The target was a PKD domain-containing protein from Neomicrococcus aestuarii, and the starting design was a 64-residue minibinder. All structures and binding outcomes here were predicted computationally, not measured.

Target sequence: MTASDFQQLPIPPSTINLDTQGNTLRTAHTNIYATASVRNLNTTVLGQPVRVRAVPIEYIWNYGDGTTRRTYKSGEAVAGDPFDVQTETSHQFEETGTFPINLTTVYTGQFSVNGGPWISINGVARVDSAPESMTVWKTKRSLVAEDCIANPGAIGCNDG

Starting design: MIKFKKDEPYNLIYFYPDGKPKYMAQITEKKLSNFYAFKDGKLKKASKKEKEKILKIYELVKKR

Here is the predicted structure of the unmutated complex.
Amino acid sequence: MTASDFQQLPIPPSTINLDTQGNTLRTAHTNIYATASVRNLNTTVLGQPVRVRAVPIEYIWNYGDGTTRRTYKSGEAVAGDPFDVQTETSHQFEETGTFPINLTTVYTGQFSVNGGPWISINGVARVDSAPESMTVWKTKRSLVAEDCIANPGAIGCNDG
Amino acid sequence: MIKFKKDEPYNLIYFYPDGKPKYMAQITEKKLSNFYAFKDGKLKKASKKEKEKILKIYELVKKR
């Protein structure tokens, strides 16, 4: 099995998980991690049955804010409150906005022809995940004396 | 210095997803009330759906 054959297989992507469920604050540590696993596939090469084992070895993150990052672990959910907890796969957004989160999983592979010994594939396969979306907020506090609908001119009611 | 009275002014909290204010609510003792949205640069009462969104975002921030 060639590297080209491996790269054309329908290897299932990893799943992007947003531990803060698609909302975070500007500059907060935001846990973004993947659900990933070893993938087992069956195919045919030159008329022979071939079993393929694809092993995830690298994760390439694009955070949509001009930042990319490589990790060698998929990460995991934070136990308890995930807000502002730094993890091996967390990210800090510097600006407010809505950002598409993209992940490419890099697989190494092995194959077995007709139940024979496992042979390493020379090359990797890159598989893109379905994107997710992160909305990054900031908040500001101000003093108000009265209901802003009843008196829109009140102090604090027209903050730009 | 502003002195807080029991029946007097509340803090407002503004929510900004793109550098502009989108939502606002009054806050007392870590509880939100009087929910608003900015529409065409004007302040309007928040819809039920907008209130739910504001509360969801507030849950992220109130633990700070």

The binder's first strand lay alongside a target strand, with binder Tyr10, Leu12, Tyr14 and Tyr16 forming backbone hydrogen bonds to target Val144, Ser142, Lys140 and Lys138, respectively. Binder Phe15, Pro17, Lys22, Tyr23 and Ile57 gathered around target Trp137. The end of the binder's helix and its final residue rested against target Thr24, Leu25, Asp81 and Phe83.

## Candidate 1: L43R

Introducing L43R sharply decreased predicted affinity. Leu43, on the binder's fifth strand, had rested against target Cys148, and with arginine the complex could not be placed reliably. A long, charged side chain probably suited this nonpolar contact poorly.

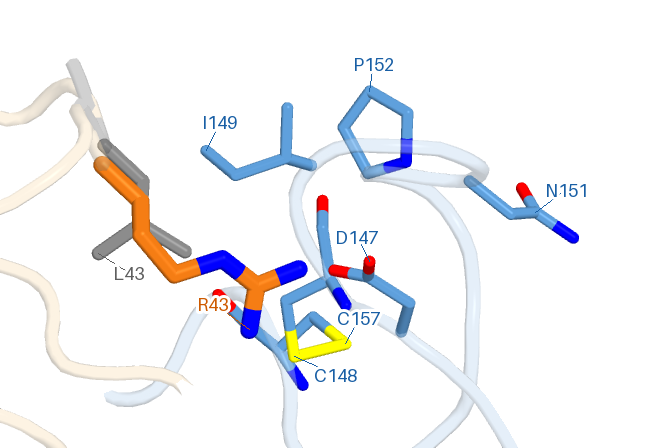
L43R overlaid on the earlier pose near target Cys148 and Ile149, with the old side chain gray, the new one orange and target residues blue. These views use one predicted model apiece and draw its polar contacts as dashes; the text counts only contacts that most of the models share.

## Candidate 2: Y14K

With Y14K, predicted binding fell steeply. Besides pairing with target Lys140, binder Tyr14 had hydrogen-bonded to the backbone of target Gly156 and leaned on Asp159. The lysine variant had no dependable pose, suggesting that the starting design relied on those extra contacts.

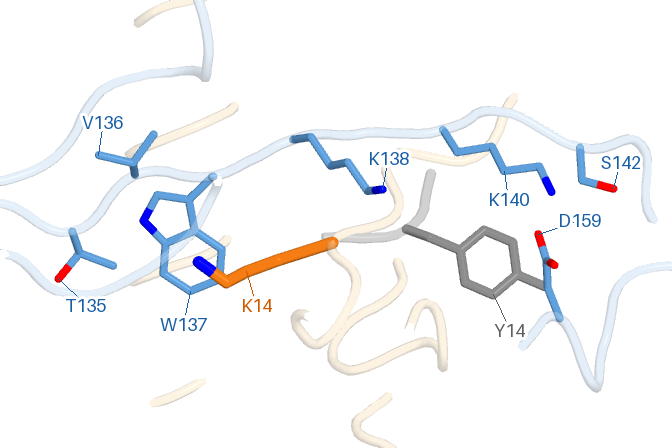
Y14K overlaid on the earlier pose, near target Lys140 and Asp159.

## Candidate 3: I2V and Y14F

Relative to the working design, I2V with Y14F seemed to strongly disfavor the modelled complex. Binder Ile2, in a loop, had only grazed target Leu143, while phenylalanine removed Tyr14's hydroxyl. Losing the hydrogen bond to target Gly156 may have mattered, but no convincing pose emerged and neither substitution was isolated.

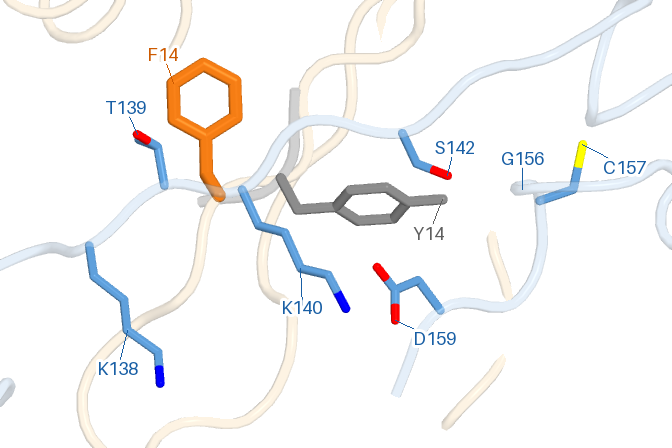
Y14F overlaid on the earlier pose, near target Lys140, Gly156 and Asp159.

## Candidate 4: P17E

P17E was expected to leave binding essentially intact. At the end of the binder's first strand, glutamate kept proline's contact with target Trp137, touched Gly97 and Thr135, and hydrogen-bonded to Thr98. Losing the backbone bond to target Gly97, along with the cost of stripping water from a charge, may have offset these gains.

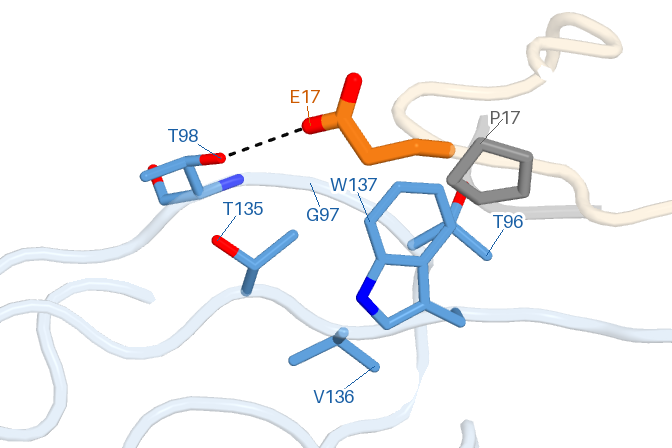
P17E beside target Gly97, Thr98, Thr135 and Trp137.

## Candidate 5: Y16E

Introducing Y16E greatly reduced predicted affinity. Binder Tyr16 had lain against target Lys138 and Lys140. Glutamate might seem a natural partner for them, yet no reliable pose resulted. The ring probably covered the lysines' hydrocarbon stems in a way a carboxylate could not.

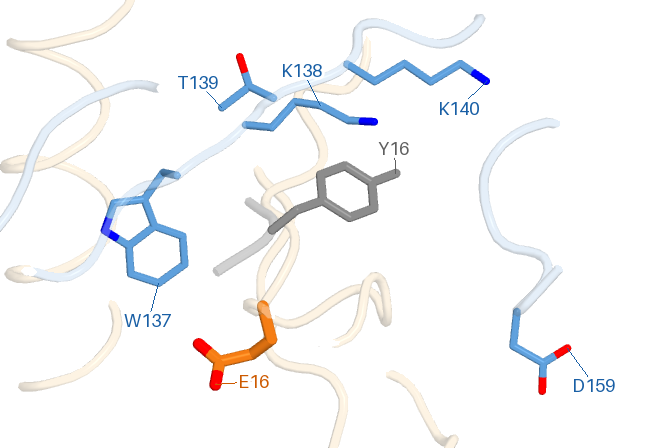
Y16E near target Lys138 and Lys140.

## Candidate 6: N11A and P17L

With N11A and P17L, predicted binding rose, and this candidate became the working design. Binder Ala11, like the asparagine before it, only skimmed the target strand. Binder Leu17 gave up proline's backbone bond but fitted against target Gly97, Thr135 and Trp137, while binder Asp18 gained a backbone hydrogen bond to target Thr96. Nonpolar packing beside the tryptophan was a plausible cause, though the substitutions were not separated.

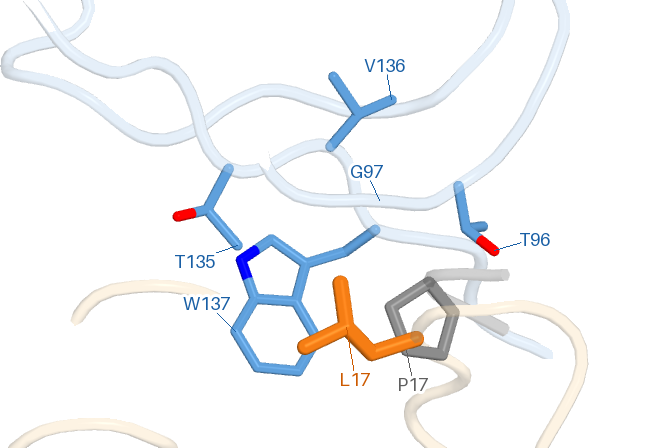
P17L beside target Gly97, Thr135 and Trp137.

## Candidate 7: Y58H

Y58H seemed to leave the modelled complex about as favorable as the working design's. Tyr58, on the binder's helix, had just brushed target Arg141, and histidine made no lasting contact. There was apparently little to lose.

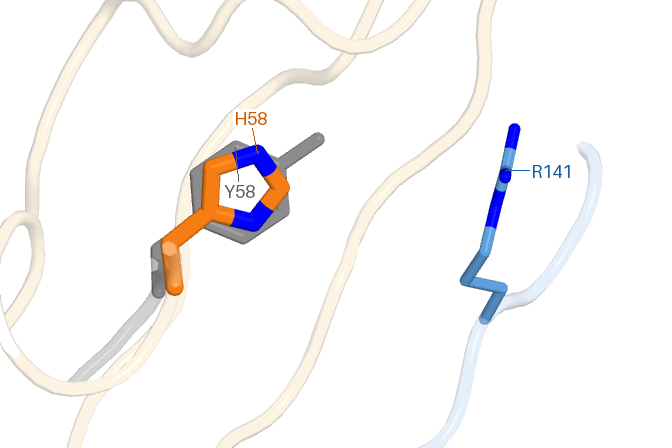
Y58H near target Arg141.

## Candidate 8: Y10W

Y10W was predicted to preserve binding. Both rings, on the binder's first strand, rested on target Val144, and the larger one found no additional partner.

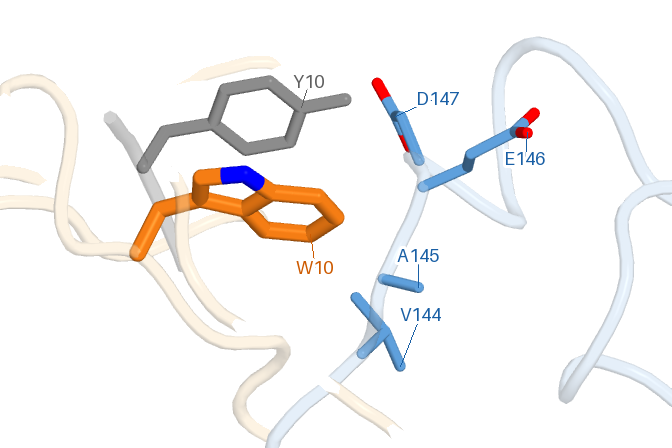
Y10W beside target Val144 through Asp147.

## Candidate 9: L60K

Introducing L60K caused a large drop in predicted affinity. Leu60, on the binder's helix, had nestled against target Asn23, Thr24 and Phe83, whereas lysine left the pose uncertain. A positive charge may have been unwelcome at this patch.

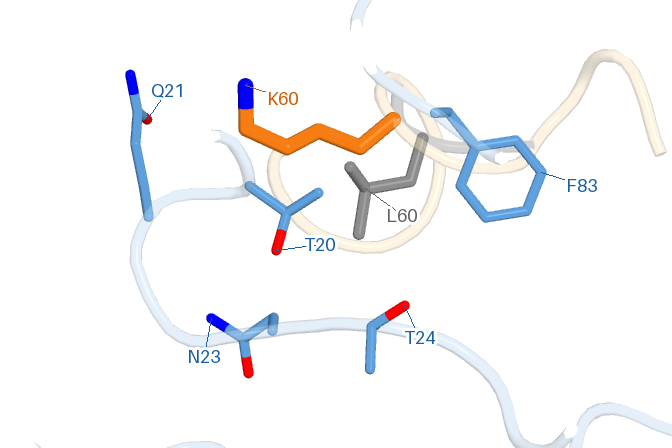
L60K near target Asn23, Thr24 and Phe83.

## Candidate 10: I13A and Y16F

With I13A and Y16F, predicted binding declined. Binder Ile13 had covered target Thr139 and Arg141, but alanine only grazed Lys140. Binder Phe16 kept its backbone bond and packing with target Lys138 but lost Lys140. Either loss could have been responsible, and new contacts from binder Ala11 and Ile27 to target Arg141 did not compensate.

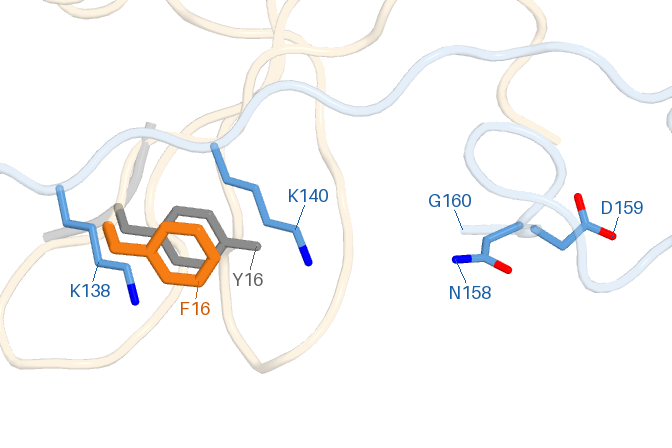
Y16F near target Lys138 and Lys140.

## Candidate 11: E8Y

Relative to the working design, E8Y seemed to favor the modelled complex, and it was carried forward. Glu8, in a binder loop, had made no stable contact. Tyrosine spread across target Val144, Ala145, Glu146 and Asp147, and binder Tyr10 regained its backbone bond with target Val144. The ring probably helped by adding contact surface while removing a negative charge near acidic target residues.

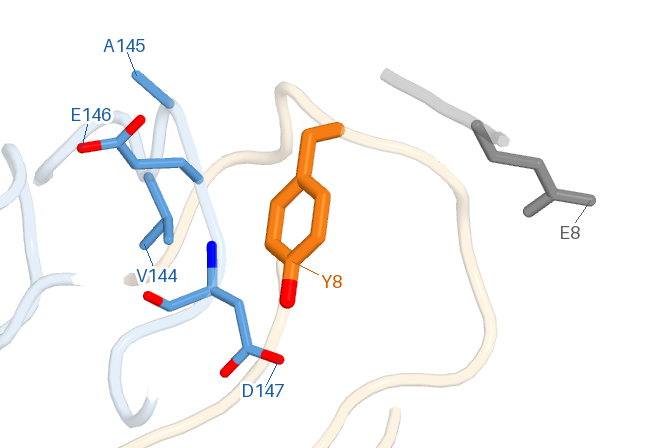
E8Y beside target Val144 through Asp147, with the old binder overlaid on the new pose.

## Candidate 12: L60K

L60K, now on the updated working design, was predicted to lower binding sharply. Binder Leu60 had touched target Thr20 and Asn23, while lysine kept Thr20 and exchanged Asn23 for Gln21. That small rearrangement hardly explained the loss, but lysine had now fared badly here in both backgrounds.

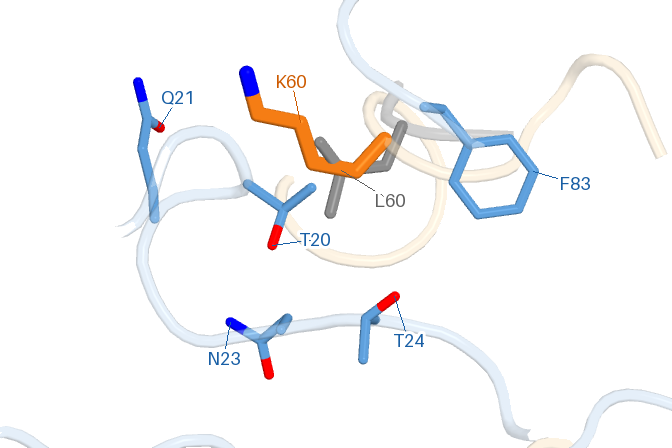
L60K near target Thr20, Gln21 and Asn23.

## Candidate 13: Y10F and L60E

Introducing Y10F and L60E left predicted affinity about unchanged. Binder Phe10 retained tyrosine's contacts with target Val144. Binder Glu60 touched target Thr20 and Gln21 and hydrogen-bonded to the backbone and side chain of Asn23. The pose shifted, and binder Tyr8 lost target Ala145 and Glu146. Hydrogen bonding may have let glutamate substitute for leucine where lysine could not.

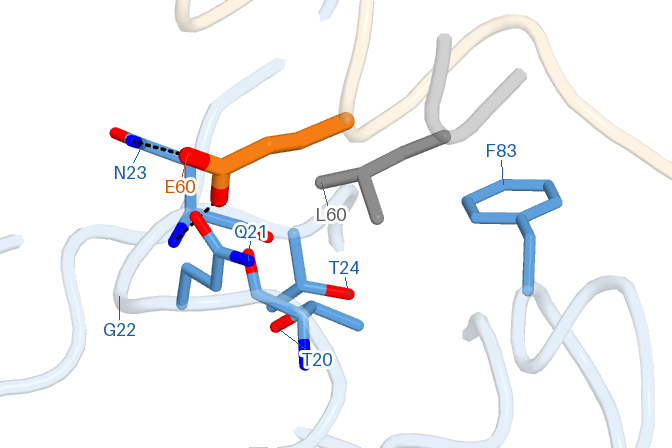
L60E beside target Thr20, Gln21 and Asn23.

## Candidate 14: I27E

With I27E, predicted binding increased, giving a new working design. Ile27, on the binder's second strand, had scarcely reached target Arg141, whereas glutamate formed a salt bridge with it. That charge pairing probably drove the gain, along with new packing of binder Phe4 on target Leu143 and binder Tyr10 on target Glu146 and Asp147.

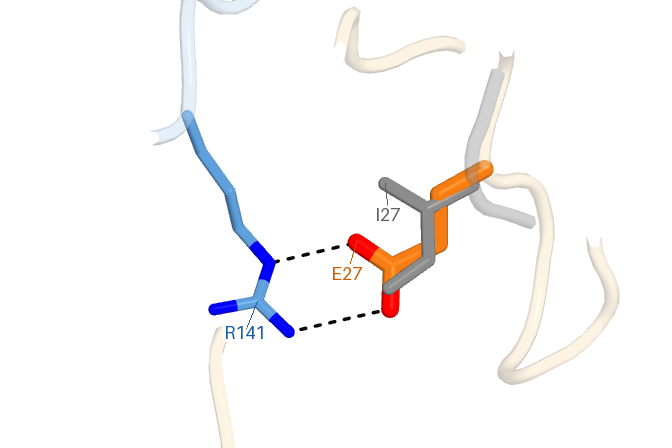
I27E beside target Arg141, with the old binder overlaid on the new pose.

## Candidate 15: Y14K

Relative to the working design, Y14K seemed to leave modelled complex formation unaffected. Binder Tyr14 now made only its backbone bond to target Lys140, which lysine kept while adding a salt bridge to target Asp159. The contrast with candidate 2 suggested that the interface, strengthened elsewhere, no longer depended on the tyrosine.

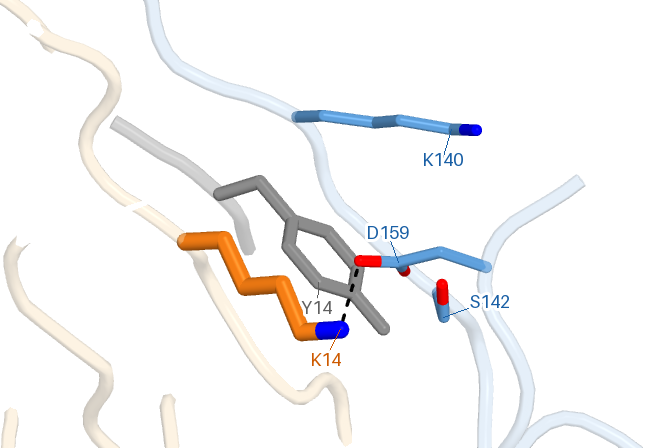
Y14K beside target Lys140 and Asp159.

## Candidate 16: F4M and E27L

F4M with E27L was expected to weaken binding. Met4, in a binder loop, lost phenylalanine's contact with target Leu143, and binder Leu27 touched target Arg141 without a salt bridge. Some helix-end packing on target Leu25 and Phe83 also disappeared. The missing charge pair was the likelier cause, given candidate 14, although F4M may have contributed.

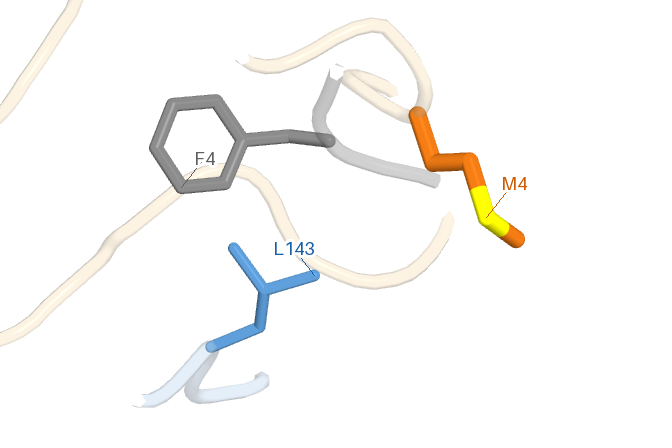
F4M near target Leu143.

## Candidate 17: K56M and R64K

Introducing K56M and R64K made little difference to predicted affinity. Met56, on the binder's helix, settled against target Asn23, which lysine had only brushed. The binder's terminal Lys64 kept arginine's packing on target Leu25, Ala28 and Phe83 and its hydrogen bonds to Arg26 and Thr27, but lost the salt bridge to Asp84. Either that bridge mattered little or the methionine compensated.

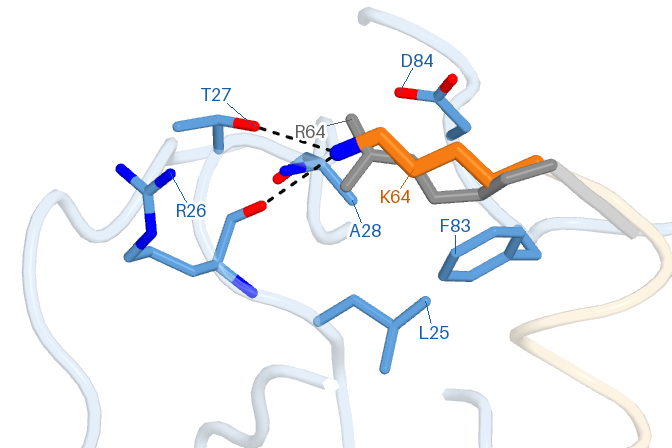
R64K beside target Leu25, Arg26, Thr27, Ala28, Phe83 and Asp84.

## Candidate 18: L12S

With L12S, predicted binding held steady. Binder Ser12 lost leucine's packing on target Val144 but preserved the backbone bond to Ser142, which was probably this position's main contribution.

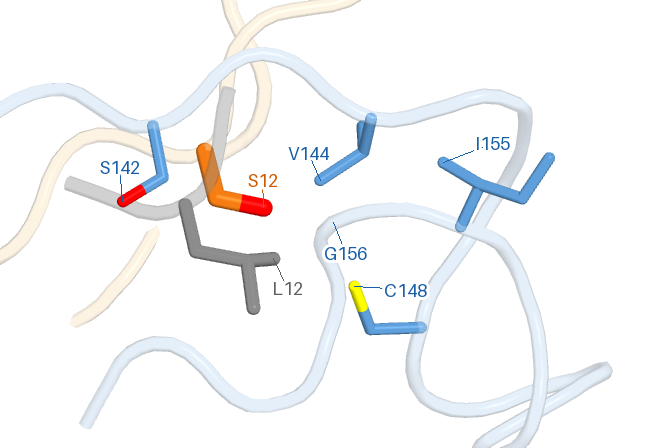
L12S beside target Ser142 and Val144.

## Candidate 19: Y14I and K56R

Y14I with K56R seemed to leave the modelled complex about as favorable as before. Binder Ile14 maintained the backbone bond to target Lys140, and binder Arg56, like lysine, only skimmed target Asn23. Binder Phe4 and Leu12 lost their packing on target Leu143 and Val144, respectively, at no evident cost.

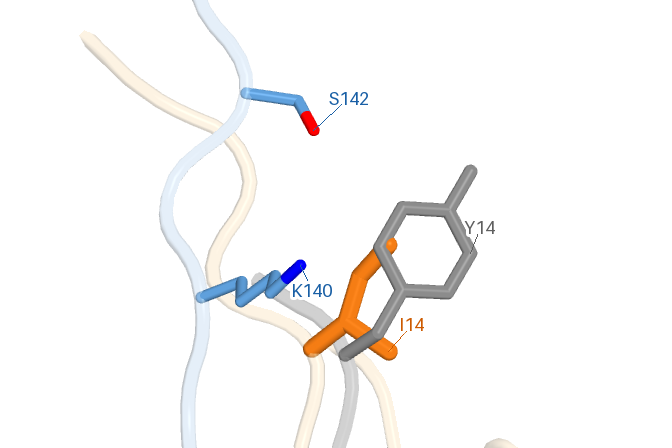
Y14I beside target Lys140 and Ser142.

## The final design

Candidate 14 was the best overall, carrying E8Y, N11A, P17L and I27E. Its predicted binding was far better than the starting design's, and its interface was modelled with confidence.

Final sequence: MIKFKKDYPYALIYFYLDGKPKYMAQETEKKLSNFYAFKDGKLKKASKKEKEKILKIYELVKKR

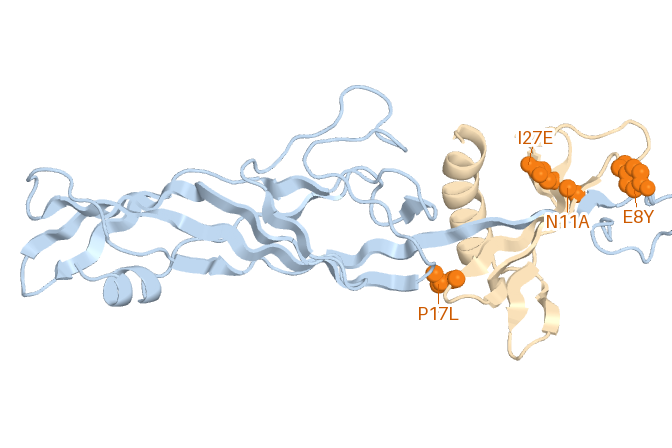
The final complex, with the target pale blue, the binder pale orange and side chains that differ from the start shown as orange spheres.

## What the predictions favored

The predictions favored a binder strand paired with the target from Lys138 to Val144, through binder positions 10, 12, 14 and 16. Position 10 accepted each aromatic side chain tried. Positions 12 and 14 tolerated quite different side chains in the improved design, although Tyr14 had been sensitive at the start. Tyr16 and Ile13 were best retained, since a variant changing both lost ground.

Around that strand, the predictions favored an aromatic residue at binder position 8 near target Val144 and Ala145, and an acidic one at 27 facing target Arg141. Leu17, introduced together with Ala11, joined binder Phe15, Tyr23 and Ile57 around target Trp137. At the helix end, binder Leu60, Val61 and a long basic residue at 64 covered the region of target Leu25 and Phe83.

The clearest substitutions to avoid were arginine at binder position 43, glutamate at 16 and lysine at 60. Each replaced a packing side chain with a charged one and sharply lowered predicted binding.